The target is UPF0102 protein GXX51_04460, from bacteria.

Target sequence: MTASSKNLGAQGEELAARYLSACGYVILERNYRSPGGEIDIIAQDGAATCFIEVKTRRSLAYGQPGEHITREKRRRIIRSAISYLSKRGAAAATRACRFDVVYVIFDGATPGDEPRIELVRNAFTL

Starting nanobody (VHH), numbered sequentially along the chain: QVQLVEYGGGSVQAGGYLRLSCVASGSISSIVAMGWYRQAPGKERELVASILDDDETMYADSVKGRFTISRDNAKNTVYLQMNSLKPEDTAVYYCAAFRFGGDLRIYWGQGTQVTVSS

All structures and effects described here are computed predictions, and none has been checked by measurement.

## Mutant 1: I106L

The predicted outcome of I106L is a complex about as stable as that of the starting design, which serves as the first reference. Binder I106, in CDR3, rests against target L85. Leucine is the same size but branches one carbon farther from the backbone, and in the mutant it only grazes target A93 and R95. Binder L52 also loses its contact with target R79. These losses carry no clear cost, which suggests that the exact shape of the hydrophobic side chain at 106 matters little. The mutation is not kept.

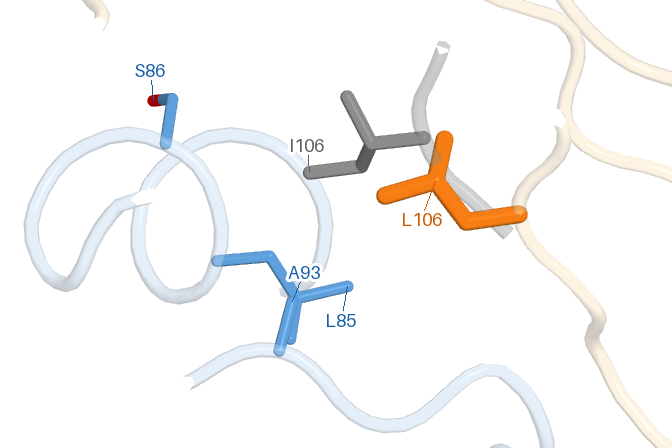
I106L beside target L85, S86 and A93, with the old side chain in gray, the new one in orange and the target's residues in blue. In every panel, a dashed line is a polar contact in that particular model; the text follows the consensus of the predictions, so the two can differ.

## Mutant 2: S29F

The sequence containing S29F is predicted to bind about as tightly as the reference. Position 29 lies in the binder's CDR1, where neither the small, polar serine nor the much larger phenylalanine keeps up any contact with the target. An aromatic ring can bury a good deal of surface, but only if it has a partner within reach, and here it appears to have none. The reference stays as it is.

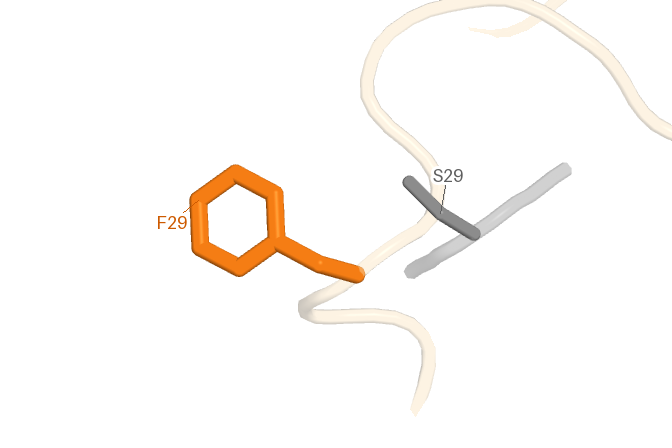
S29F, with no target residue near enough to be drawn.

## Mutant 3: G102K

As a result of G102K, predicted affinity decreases. Binder G102, in CDR3, has no lasting contact with the target, and the lysine mutant cannot be placed on the target with confidence, so contacts do not explain the loss. Glycine allows backbone angles that other residues find costly, and the loop may depend on that freedom. A positive charge could also be unwelcome near this arginine-rich surface. Glycine is retained.

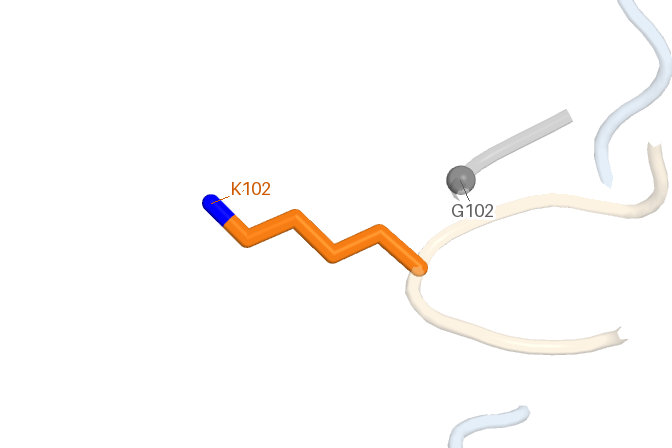
G102K, shown without target residues because none lies close by.

## Mutant 4: D54S

D54S is flagged in the predictions as a possible affinity loss. Binder D54, in CDR2, forms a salt bridge with R75 on a target helix. Serine can still make hydrogen bonds, but it is shorter and has no charge to pair with the arginine. The mutant yields no reliable bound arrangement, so its new contacts are unknown. The missing charge pair is the likely cause, and the aspartate stays.

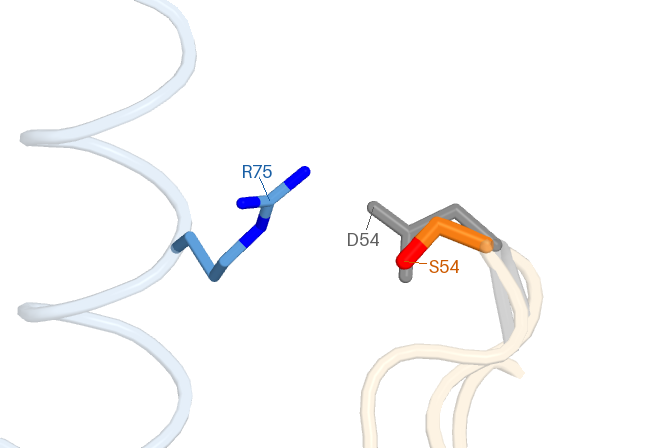
D54S and target R75, with the mutant laid onto the earlier design's pose.

## Mutant 5: M58E

Grafting M58E onto the reference leaves its modelled grip on the target about the same. Binder M58, in CDR2, lies against target R79. Glutamate replaces that contact with a salt bridge to the same arginine and also touches target P35, while binder D53 picks up a salt bridge with target R75.

In the reference, binder E56 already pairs with both arginines. Further acidic partners may therefore add little, especially as a charged group must give up bound water to form a bridge. M58E is not carried forward.

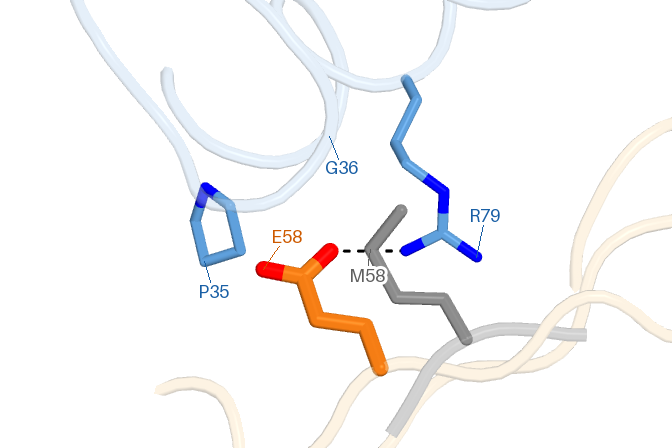
M58E among target P35, G36 and R79.

## Mutant 6: D103L

With D103L, binding to the target rises, according to the model. Binder D103, in CDR3, only skims A96 and C97 on a target strand. Leucine settles against the next residue of that strand, R98. An acid might seem the natural neighbor for an arginine, but the aspartate makes no salt bridge with it, and arginine's long hydrocarbon stem offers a surface that leucine can cover.

The binder also shifts on the target. Binder A33 meets target I82, D53 pairs with target R75 and D54 pairs with target R79, while binder E56 loses its salt bridge to R79 and M58 its contact there. The gain may come from both the local packing and this reseating. The mutant becomes the reference.

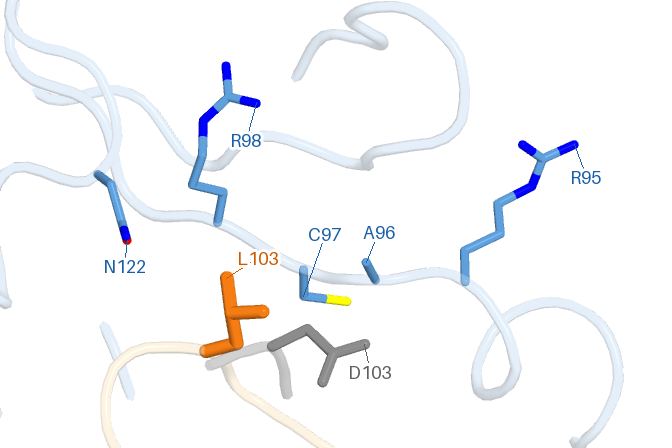
D103L next to target R95, A96, C97, R98 and N122.

## Mutant 7: D53T

The computed outcome of D53T is a less stable complex. In the new reference, binder D53 in CDR2 forms a salt bridge with target R75, whereas the neutral threonine has no persistent partner on the target.

The pose moves. Binder D54 takes up the bridge to R75, and binder V32 and E56 gain contacts with target I78 and R79. In exchange, binder A33, R45 and L47 come away from target I82, A90 and S86, respectively. A neighboring acid can reach the arginine, then, but apparently at the expense of the fit farther along the helix. The mutation is discarded.

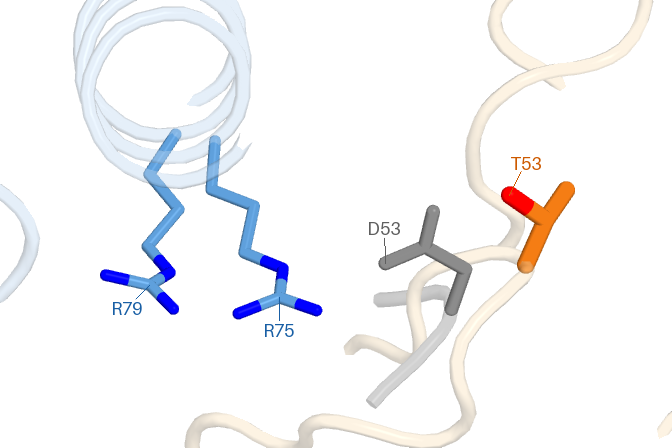
D53T with target R75 and R79.

## Mutant 8: I106L, with D103L present

The sequence containing I106L, now alongside D103L, is expected to bind with roughly unchanged tightness. In this reference, binder I106 sits against target A93, and leucine makes the same contact. Either isomer seems able to cover the small alanine side chain. The swap is thus neutral in both backgrounds, and isoleucine remains.

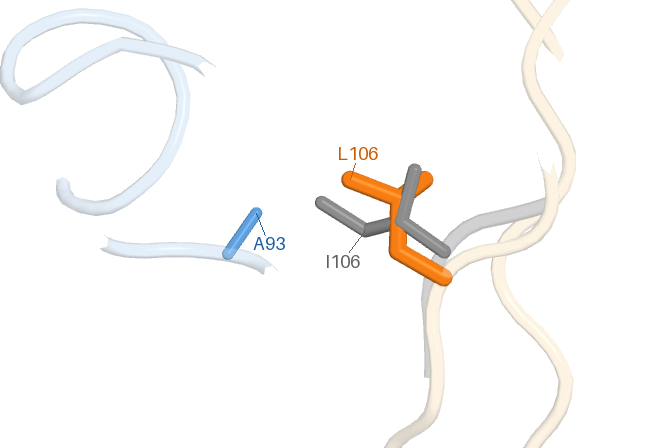
I106L beside target A93.

## Mutant 9: D53S

As a result of D53S, predicted affinity falls sharply. Serine removes the carboxylate through which binder D53 pairs with target R75, and the model finds no convincing way to seat the mutant. As with threonine, a hydroxyl appears to be a poor substitute for the charge. Without a dependable structure, it is unclear why serine fares worse than threonine. The reference keeps D53.

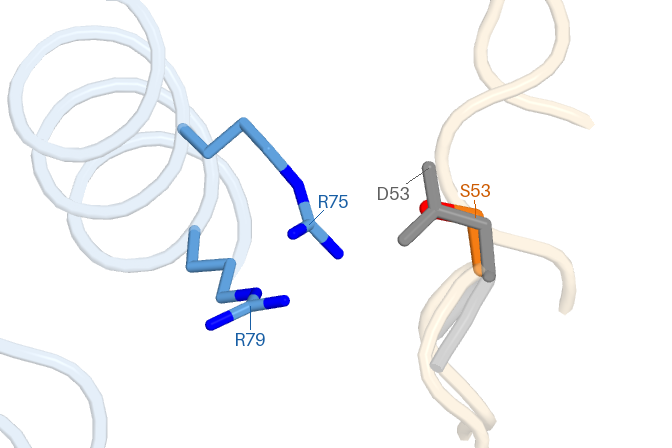
D53S near target R75 and R79, with the mutant superimposed on the earlier design's pose.

## Mutant 10: D54Q

The predictions mark D54Q as a possible loss of affinity. Binder D54 forms a salt bridge with target R79 in the reference. Glutamine is longer and polar but uncharged, and it holds no regular contact with the target. In the binder's framework, Y37 loses its hydrogen bond to target S86 and W108 leaves target A90, although binder F100 gains a contact with target T125.

Both neutral replacements at 54, one short and one long, weaken predicted binding, which points to the negative charge as the useful feature. D54Q is not adopted.

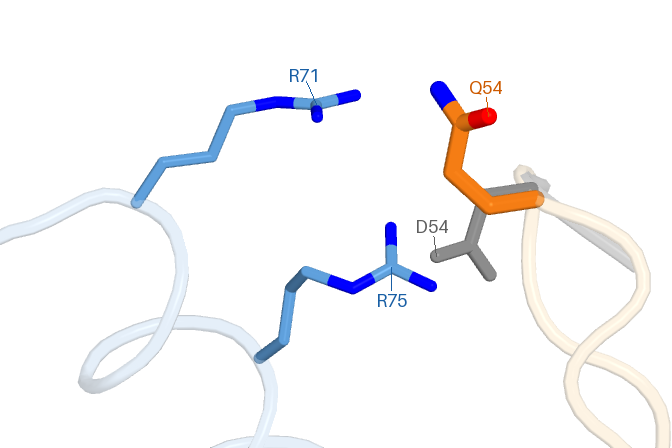
D54Q with target R71 and R75, the old binder laid onto the new pose.

## Mutant 11: D53V

Introducing D53V into the reference loosens its predicted grip. Valine resembles threonine in shape but is wholly nonpolar. It cannot reproduce binder D53's salt bridge with target R75 and finds no stable contact of its own.

The binder shifts, and its D54 again picks up R75, while M58 and F100 reach target R79 and T125. Binder A33 and R45 lose target I82 and A90, and the hydrogen bond from binder Y37 to target S86 disappears. Threonine, serine and valine all fall short at 53, and the simplest inference is that this position needs its charge. Aspartate is retained.

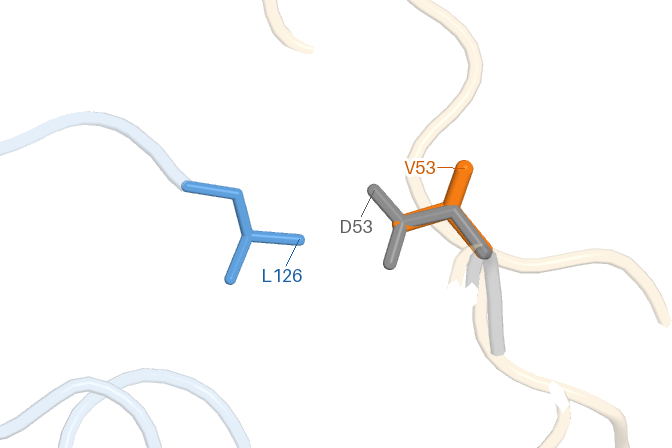
D53V and target L126, with the old binder superimposed on the new pose.

## Mutant 12: L52D

When L52D is tried, modelled binding drops. Binder L52, in CDR2, leans on target R79, and aspartate turns this into a salt bridge. Binder D54 also gains a bridge to target R75, and M58 a contact with R79. However, binder A33 and W108 separate from target I82 and A90, and binder Y37 no longer hydrogen-bonds to target S86.

With acids already at binder positions 53, 54 and 56, another one may crowd like charges together while removing useful nonpolar surface. The new salt bridges do not appear to cover that cost, and the mutation is dropped.

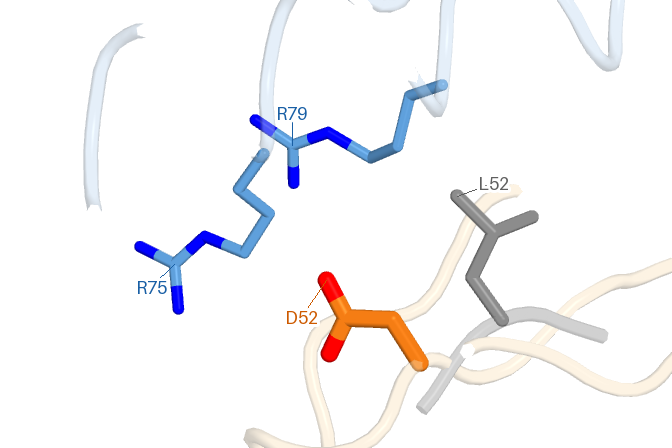
L52D alongside target R75 and R79.

## Mutant 13: L52F

The predicted outcome of L52F is a much more stable complex. Where binder L52 rests on target R79, phenylalanine spans both R79 and I82, about one helical turn apart. Its broad, flat ring is well suited to lying along an arginine side chain while covering a hydrophobic isoleucine.

Elsewhere, binder D54 adds a salt bridge with target R75, and in CDR3, L104 meets target I82 and R105 meets target A96. Binder W108 gives up its contact with target A90. Taken with L52D, this suggests that position 52 benefits from nonpolar bulk more than from charge. The mutant, carrying D103L and L52F, becomes the reference.

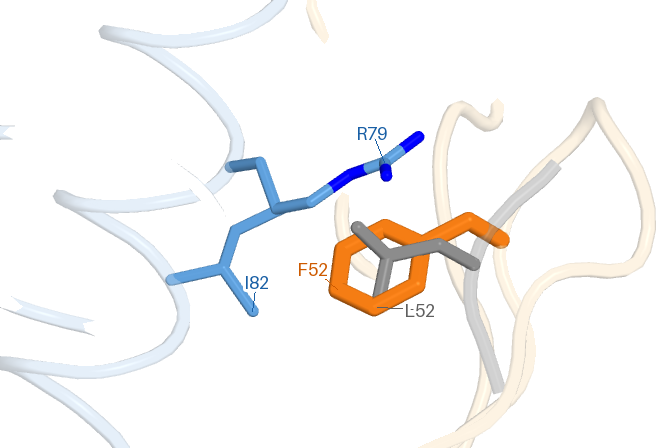
L52F with target R79 and I82.

## Mutant 14: G102L

The sequence containing G102L is predicted to bind far more loosely. Binder G102 only brushes target N122 and T125, and leucine makes no firmer contact with them. The changes lie in the rest of CDR3: binder L104 loses target I82 and R105 loses target A96, while F100 gains target L126.

Since both charged lysine and neutral leucine are unfavorable at 102, charge alone is an unlikely explanation. The loop probably needs glycine's small size or backbone freedom to position its other residues. G102 stays.

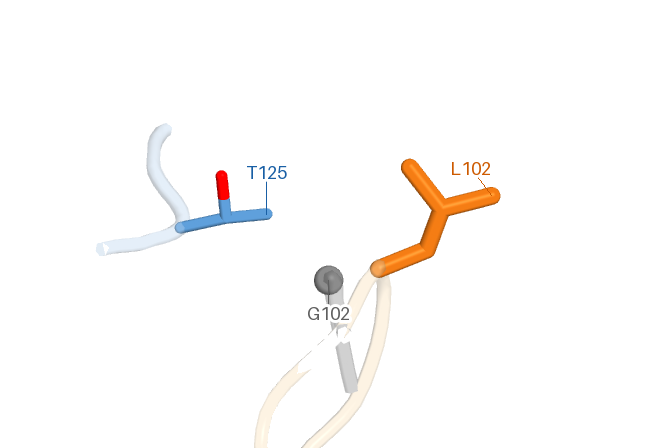
G102L near target T125.

## Mutant 15: L103A

As a result of L103A, computed affinity decreases steeply. Binder L103 covers target A96 and R98, whereas alanine's methyl group makes only a glancing contact with target C97. As in the G102L mutant, binder L104 and R105 lose target I82 and A96, and F100 picks up target L126.

Both alanine and the original aspartate fare worse than leucine, so merely removing the acid seems insufficient. The leucine's bulk probably anchors CDR3 against the target strand, and the reference keeps it.

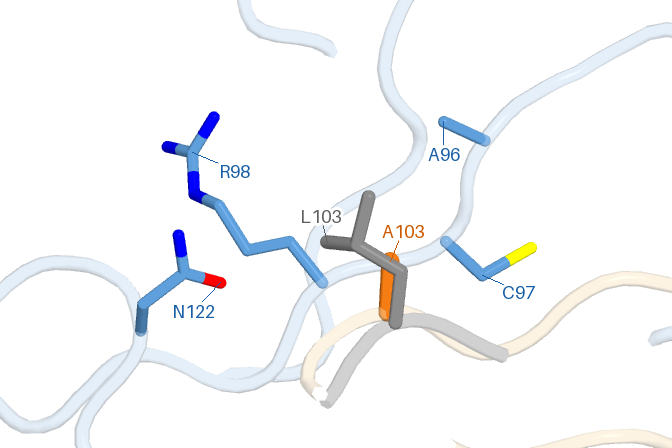
L103A beside target A96, C97, R98 and N122.

## Mutant 16: F98V

F98V is flagged as a possible large loss of predicted affinity. Binder F98, in CDR3, sits against target I82. The smaller valine still touches I82 and also reaches target I78, but the pose changes. Binder F52 slips from I82 to I78, binder Y37 loses its hydrogen bond to target S86 and gains a contact with I82, and binder L47 leaves S86. Binder M58 now touches target P35.

Valine is hydrophobic too, so the difference probably lies in size and shape: the ring may fill the space that keeps the binder aligned along the helix. F98V is not kept.

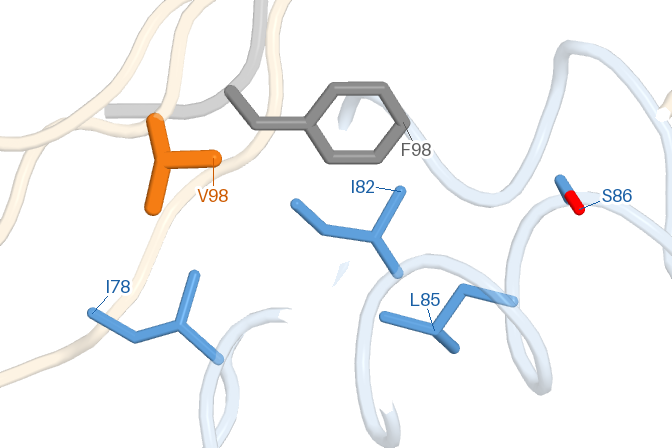
F98V with target I78, I82, L85 and S86.

## The final design

The best design overall is mutant 13, which carries L52F and D103L. It is predicted to bind much better than the starting nanobody, although its interface is modelled with only moderate confidence.

Final sequence: QVQLVEYGGGSVQAGGYLRLSCVASGSISSIVAMGWYRQAPGKERELVASIFDDDETMYADSVKGRFTISRDNAKNTVYLQMNSLKPEDTAVYYCAAFRFGGLLRIYWGQGTQVTVSS

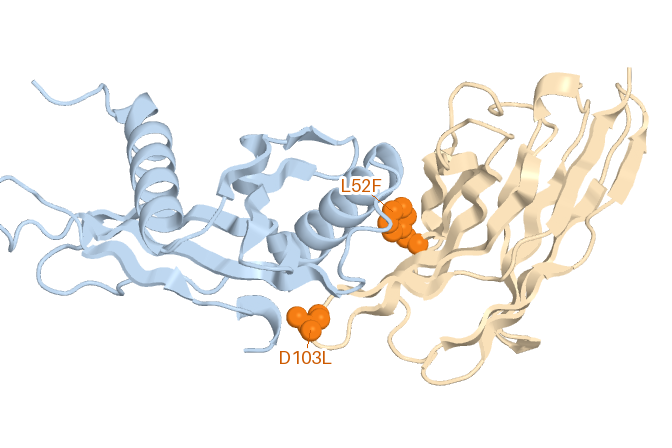
The whole final complex, with the target in pale blue, the binder in pale orange and the side chains changed by L52F and D103L as orange spheres.

## What the target wants from a binder

Along the target helix, the predictions favor aromatic bulk around I82 and negative charge beside R75 and R79. Binder F52 covers R79 and I82, and F98 also lies on I82. Binder D53 pairs with R75, D54 with both arginines and E56 with R79. Farther along, framework residues Y37 and L47 contact target S86, with Y37 making a hydrogen bond.

At the target strand, they favor a sizeable hydrophobic side chain at binder position 103, against A96 and R98, with glycine before it at 102. The backbones of binder L104 and I106 hydrogen-bond to those of target C97 and R95. Binder L104 also rests on target I82 and F99, and F100 on target I78, F99 and F124, though neither was mutated to test its contribution.

The predictions argue against neutralizing binder D53 or D54, putting an acid at 52, shrinking F98 or L103, and adding a large side chain at 102. Phenylalanine at 29, glutamate at 58 and leucine at 106 bring no clear change. In these models, gains come from keeping the existing aspartates at 53 and 54 while placing well-fitted nonpolar side chains against the target's arginines and their hydrophobic neighbors.